# A nanobody against Oenococcus acylphosphatase

The starting design is a nanobody (VHH) that sits across strands and neighbouring loops of an acylphosphatase from Oenococcus. All structures and binding outcomes here are computed, not measured.

Target sequence: MNFIKKFKNKHVFNQESKDELPKFKNNDLVRYRIVFSGIVQHVGFRFEAEQMAVKLQLTGWVKNLANGTVEMEIQGSDKKIDSLLQYMNSLKWIEIDRMSKDPLLVLHGEKNFDVRQ

Starting nanobody: QLQLVESGGGLVQPGGSLRLSCEASGFTFDDDTFYWYRQAPGKQRELVAIITSGGRPQYADSVKGRFTISRDNAKNTVYLQMNSLRPEDTAIYYCAKTKGVDFEGIFFWGKGTPVTVSS

In silico complex, binder last:
């Protein structure tokens, strides 16, 4: 399933705009907590997320949850975060069925993206 | 159906304390991020505090050191302990969480609980 189709509801959400998610911007940085559901564990998700986050100079962490989902906190520019999400959605062995995205305040001084166990 | 019900608001003198509660109900409640916002008369709604599913808090600068957000997952309740209250804290306080809709999130708001800080 391609990135555009999976994130098409971004347009529907904006059209229903009364409850639009805020961005807690600090300069050009934003932070999100994201939970991915689907075929996301034991398919290289955390490894691919780490590699792309490092390449894009994004910070945060990624972790498997006991309920079969993957939890991520990610910080950087919106454009680079969207690029990471687009990349993850393009991977053939990973199937993201649902994604929740929770705005958080930026963490000052965060320099790394860690895989947590 | 998910509902968020705030309680614990009231009238308090400057320097006083209040504890707000946000009880979530419904079969769709999960370990999600919860938010406290407030809206003073004539102003836009502003963030006060965030608590993640793991219990990690974040605070707006205006309340750091005075307010504490916490959660009790067994009771499906989020708390806001407000200490050293100031007249500027007068507002309707709202509990909120995100709710996924087809890979997007939207905020789901409670009805609010009024807090007045005045002599």

Residues are numbered sequentially along each chain, not by an antibody scheme.

The binder's T33 (CDR1) and T98 (CDR3) hydrogen-bond to target D102, while its Y35 and Q58 bond to the backbone of target P103 and L105, respectively. Binder Y35, Y37, L47 and I50 gather around target F24, and binder F107 lies against target L21, P22 and P103. In CDR2, S53 hydrogen-bonds to target R33, and R56 forms a salt bridge with target E73 near the like charge of target R31.

Each design below is made from the best design so far and compared with it.

## Around the target's F24, D102 and P103

Q: Would T33->H/F103->R/I106->N hurt how this binder sticks to the target?

A: Yes, it's predicted to hurt badly, leaving no reliable pose. Binder T33 normally bonds to target D102, while in CDR3 F103 rests on target D97 and I106 grazes target D19 and L21. Histidine may be too bulky to replace threonine, but the three effects cannot be separated.

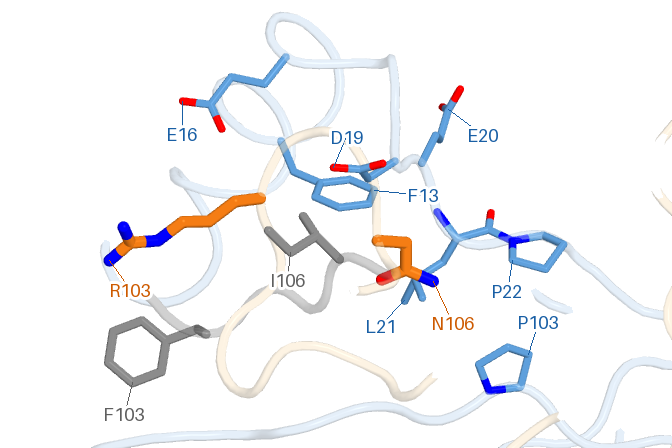
I106->N and F103->R on the earlier pose near target D19, L21 and P22, with old side chains gray, new ones orange and the target blue. Each close-up shows one of several predicted models, with close polar atoms joined by dashes; the text goes by what most predictions agree on, which may be fewer bonds.

Q: How does I50->F/E104->L change affinity for the target?

A: It is predicted to lower it sharply, and the binder cannot be placed with confidence. I50 in CDR2 fits against target F24 and L104, whereas E104 in CDR3 only brushes target M99. A rigid ring at 50 may overfill that hydrophobic site.

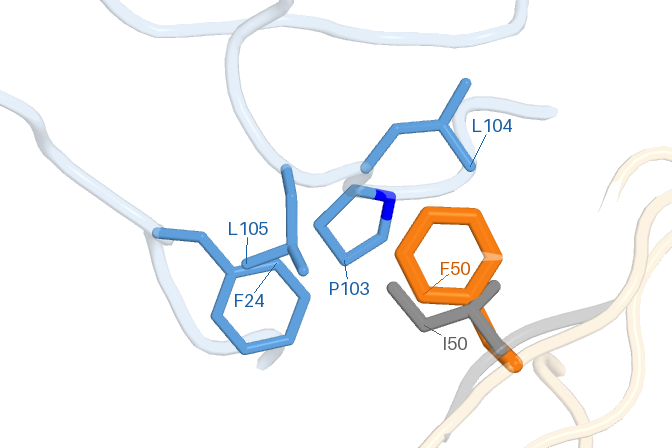
I50->F on the earlier pose beside target F24, P103, L104 and L105.

Q: Is binding lower or higher after T98->F/F103->W/F107->R?

A: Lower, by prediction. These CDR3 mutations shift the pose. F98 meets target L21, F24 and P103, W103 moves from target D97 to F3, I4, L85 and M99, and binder T52 reaches target R33. However, position 98 loses its hydrogen bond to target D102, and R107 keeps only target L21. The new hydrophobic contacts apparently fail to repay those losses.

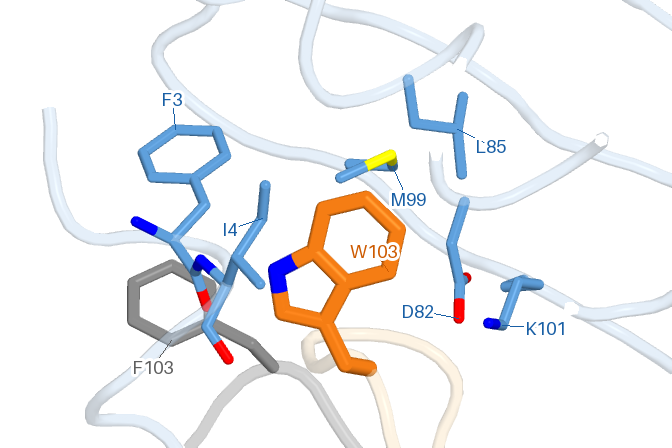
F103->W in the new pose among target F3, I4, L85 and M99.

Q: Following I50->K/F107->R, how does the binder compare with the best design so far?

A: It is expected to bind far worse, with no dependable pose. Binder I50 covers target F24 and L104, and binder F107 covers target L21, P22 and P103. Both mutations bring charge to nonpolar surfaces, where shedding water is probably costly.

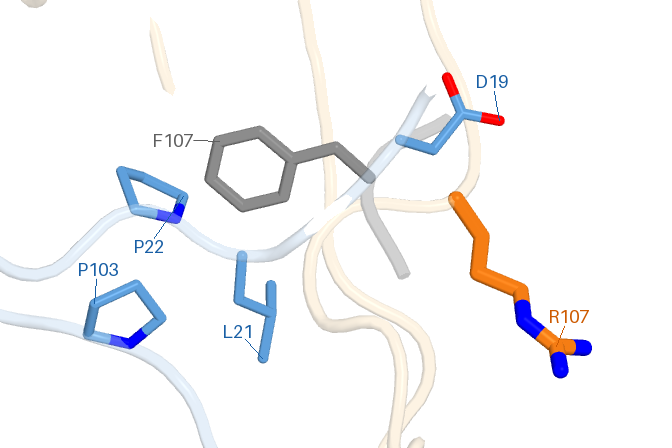
F107->R on the earlier pose near target L21, P22 and P103.

## CDR2 and the rim of CDR3

Q: Does Q58->L/I106->N improve binding, or is it a liability?

A: It's a severe predicted liability, and no convincing complex emerges. Q58 in CDR2 lies against target L105 and bonds to its backbone. A leucine side chain cannot make that bond, which may explain the result, although N106 could contribute.

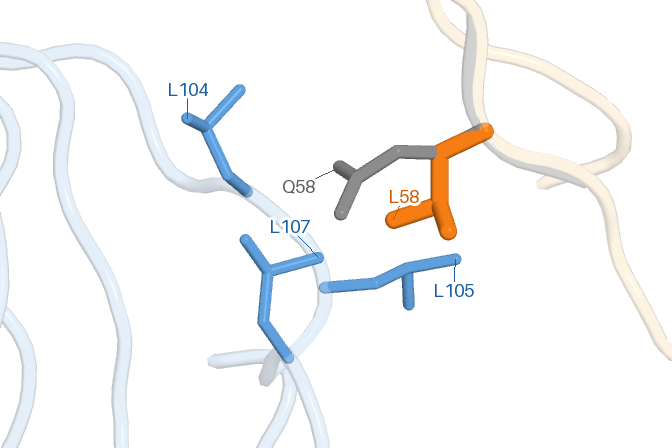
Q58->L on the earlier pose beside target L104, L105 and L107.

Q: How does the Y59->I/G105->D design stack up against the best design so far?

A: Behind it in predicted binding. Position 59 in CDR2 skims target L105 either way. In CDR3, D105 presses on target L21, which glycine hardly reaches. The pose shifts, bringing binder Y37 to target P22, binder T52 to target R33, and binder D102 into a hydrogen bond with target M99's backbone. A carboxylate against leucine, or the loss of the ring at 59, may outweigh these additions.

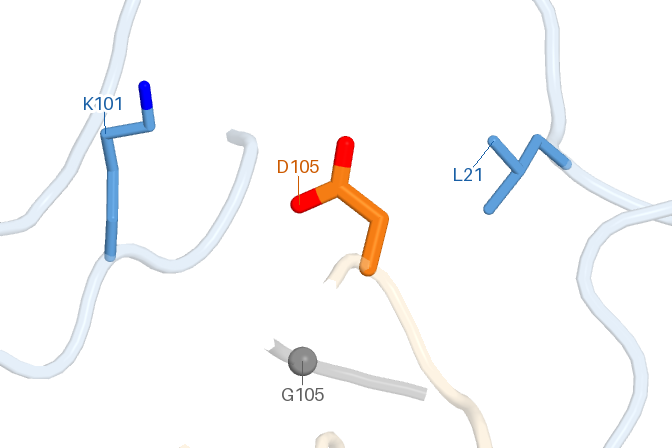
G105->D in the new pose with target L21 and K101.

Q: Would I50->F/G105->T/F107->Y hurt the binder's hold on the target?

A: Yes, it's predicted to hurt greatly, with no trustworthy pose. Phenylalanine at 50 again accompanies a large loss, consistent with crowding at target F24. But T105 also adds bulk near target L21, and Y107 adds a hydroxyl to a ring that serves a nonpolar patch.

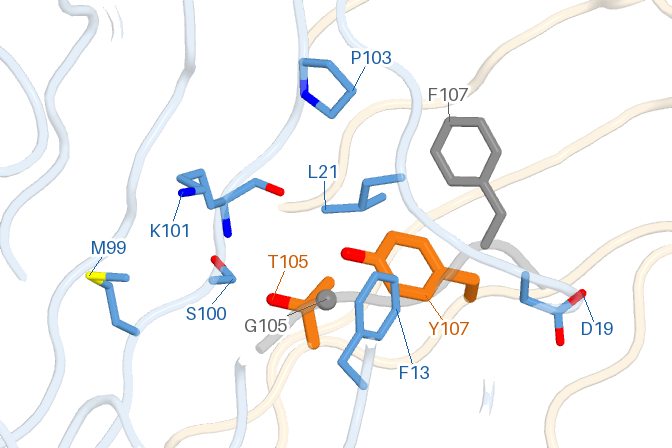
F107->Y and G105->T on the earlier pose near target L21, K101 and P103.

Q: How does T52->E/Y59->F/D102->S change affinity?

A: Predicted affinity falls steeply, and the pose becomes uncertain. The original residues make only glancing contacts: T52 with target E73 and L104, Y59 with target L105, and CDR3's D102 with target K6. Repulsion between binder E52 and target E73 is one possible cause.

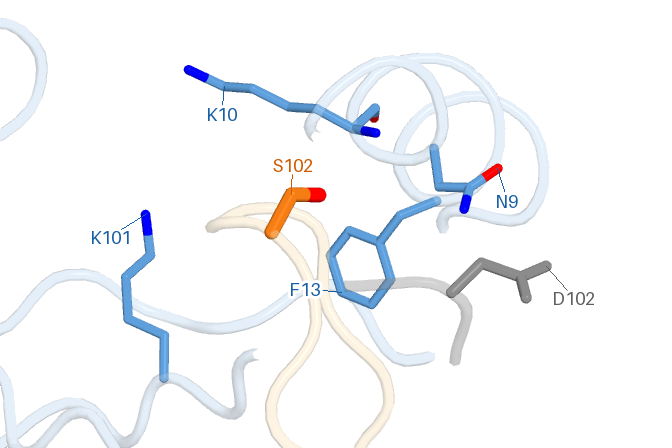
Binder D102->S on the earlier pose near target N9, K10, F13 and K101.

Q: Is binding lower or higher after T52->R?

A: Much lower, as computed, again without a settled pose. Arginine might seem a partner for target E73, but target R33 is also close. Since designs with either charge at this CDR2 position fare badly, the site probably suits a small, neutral side chain.

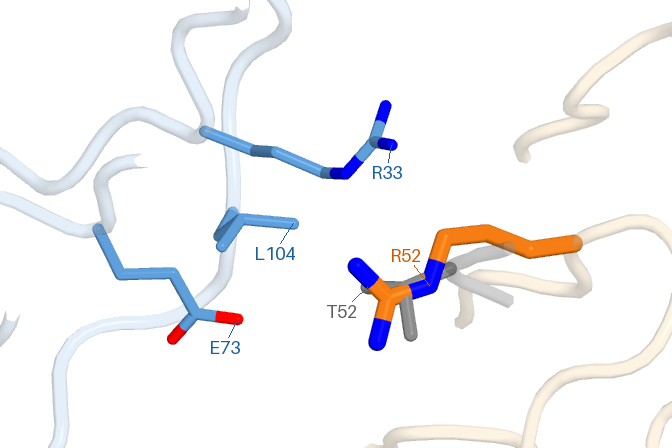
T52->R with target R33, E73 and L104.

## Along the CDR3 loop

Q: Following K99->R/E104->L/I106->H, how does the binder compare with the best design so far?

A: It is predicted to bind better, and all three mutations are carried forward. The pose shifts, and binder L104 settles against target F13, where glutamate only brushes target M99. H106 lightly meets target S17, D19 and L21, and position 99 has no lasting contact before or after. Leucine against an aromatic ring is a plausible gain, but no mutation is isolated.

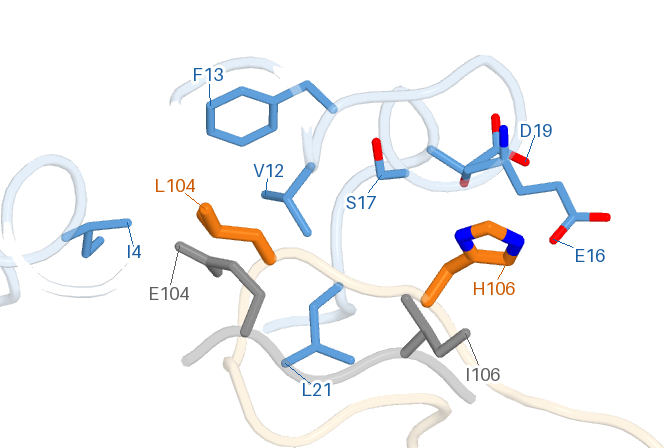
I106->H and E104->L with target F13, S17, D19 and L21.

Q: Does Y59->I/D102->Y improve binding, or is it a liability?

A: It's a predicted liability. In the best design so far, binder D102 pairs backbone to backbone with target M99. Y102 loses that bond and merely grazes target V12, although binder G105 gains a backbone bond to target L21. Tyrosine may reshape the loop. I59 still skims target L105, but appears in both this and an earlier losing design, so it remains suspect.

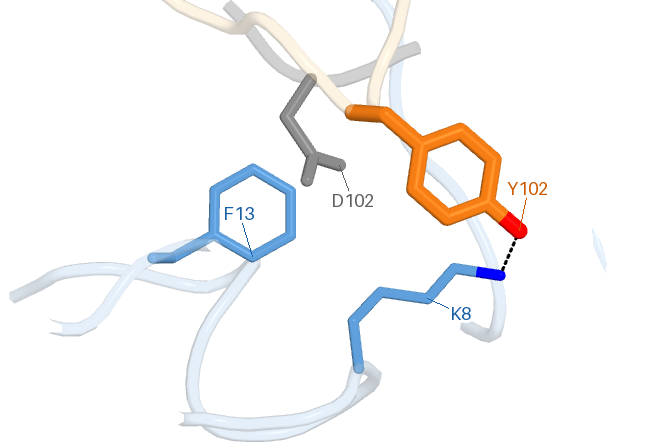
Binder D102->Y in the new pose with target K8 and F13.

Q: How does the H106->A design stack up against the best design so far?

A: Roughly level in predicted binding, so H106 stays. Faint contacts with target S17, D19 and L21 become faint contacts with E20 and L21. The histidine ring seems to contribute little at this stage.

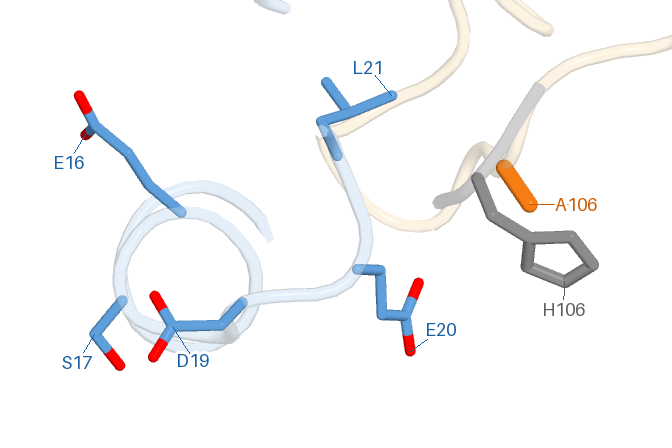
H106->A near target S17, D19, E20 and L21.

## CDR1 against the target's strand

Q: Would T33->N hurt how this binder sticks?

A: Yes, the predicted loss is large, and no credible pose remains. Binder T33 both nestles against target D102 and hydrogen-bonds to it. Asparagine can also donate hydrogen bonds, as can the histidine tried earlier, so threonine's short reach and branched shape probably matter.

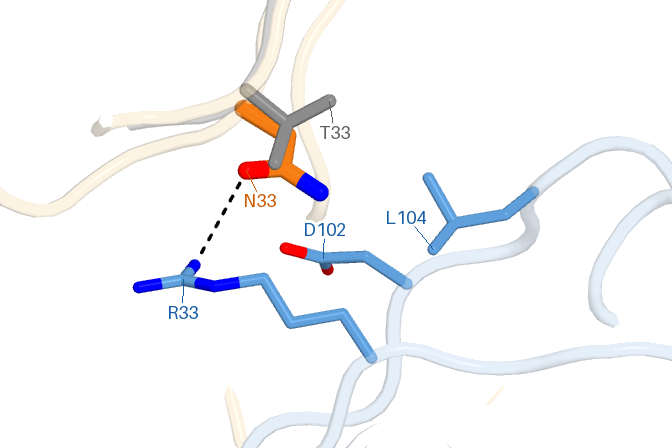
Binder T33->N with target R33, D102 and L104.

Q: How does Y35->A change affinity?

A: It is expected to lower it. Tyrosine lies against target P103 and bonds to its backbone, while alanine scarcely reaches it. As the pose shifts, binder T33 slides from target D102 to P103, binder L47 leaves target F24, and binder D31 loses its backbone bond to target R33. Framework R45 gains contact with target F24 and a salt bridge to target D78, apparently too little compensation.

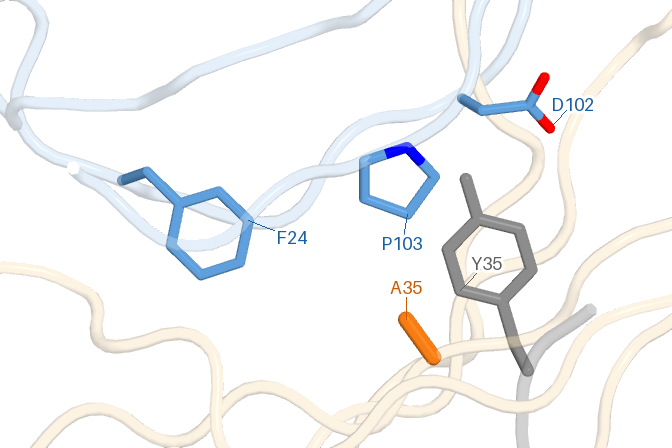
Y35->A with target F24, D102 and P103.

Q: Is binding lower or higher after Y35->M/H106->K?

A: Far lower in the prediction, with no reliable placement. Methionine lacks the ring and hydroxyl that engage target P103, and lysine adds charge beside the target's S17 to L21 stretch. The contacts do not explain why this pair costs more than Y35->A.

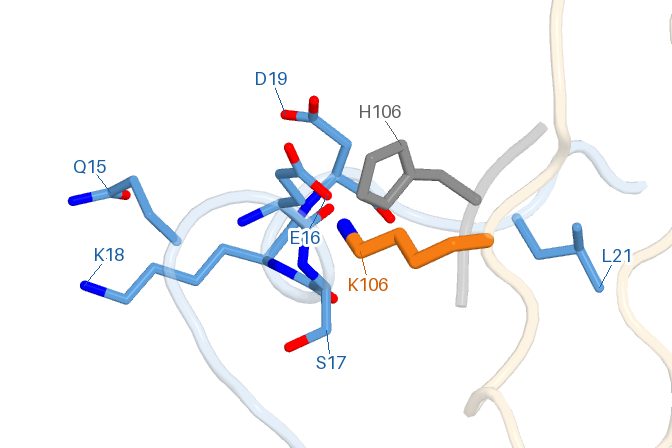
H106->K on the earlier pose near target S17, K18, D19 and L21.

## CDR3 and the end of CDR2

Q: Following Y59->F/L104->T, how does the binder compare with the best design so far?

A: It binds better as modelled, and both mutations are kept. F59 skims target L105 just as tyrosine does. Binder T104 gives up leucine's contact with target F13, while binder F108 gains one with target N14. These contacts do not readily explain the gain, but they suggest that touching F13 is dispensable.

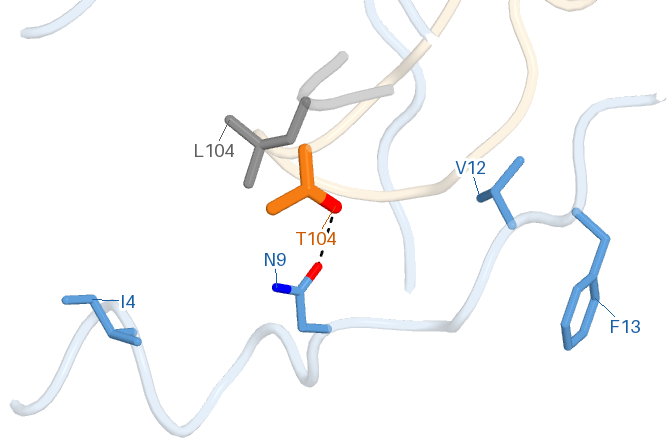
Binder L104->T with target I4, N9, V12 and F13.

Q: Does G100->H improve binding, or is it a liability?

A: It improves predicted binding and is kept. Glycine at this CDR3 position hardly meets target S100. Histidine lies along target S100 and K101, hydrogen-bonds to target D102, and bonds through its backbone to target R98. Binder H106 closes on target S17, while binder Y35 and F108 lose contact with target F24 and N14, respectively. A polar ring probably fills unused space along the strand while giving the aspartate another partner.

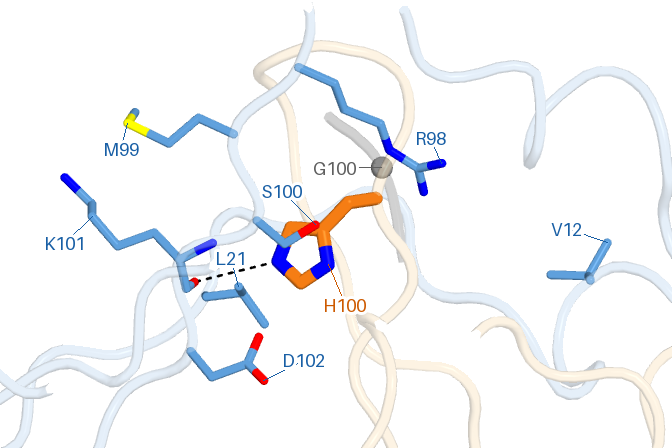
G100->H with target R98, S100, K101 and D102.

## The interface as a whole

The best design overall carries Y59->F/K99->R/G100->H/E104->T/I106->H. It has a confidently modelled interface and is predicted to bind far better than the start.

Final nanobody: QLQLVESGGGLVQPGGSLRLSCEASGFTFDDDTFYWYRQAPGKQRELVAIITSGGRPQFADSVKGRFTISRDNAKNTVYLQMNSLRPEDTAIYYCAKTRHVDFTGHFFWGKGTPVTVSS

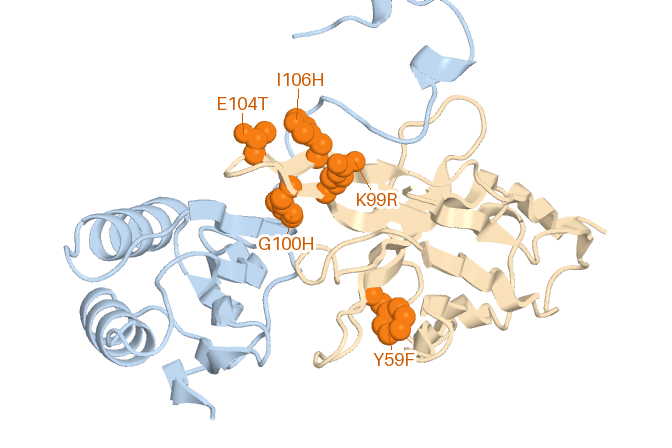
The final complex, with the target pale blue, the binder pale orange and side chains that differ from the start as orange spheres.

The predictions favor a binder that surrounds target D102 with well-fitted hydrogen-bond donors: threonine at 33 and 98, and histidine at 100. They also favor binder Y35 and Q58 for bonding to the adjoining target backbone. Single mutations support the choices at 33, 35 and 100, while those at 58 and 98 rest on combined changes.

Next to this polar centre, they favor hydrophobic side chains: binder L47 and I50 at target F24, and binder F107 at target L21 and P22. In the final model, binder F103 spans target I96 to M99, binder D102 pairs with target M99's backbone, and binder D30 forms a salt bridge with target R98. Binder H106 to W109 follow the target's Q15 to D19 loop, though alanine at 106 is tolerated in an earlier design.

The changes to avoid, by these predictions, are long charged side chains at binder position 52, replacements for T33 or Y35 and, less certainly, extra bulk or charge at 50, 105 and 107. Added contact is not enough by itself, and the clearest predicted gain comes from extending the hydrogen bonds around target D102 while preserving those already there.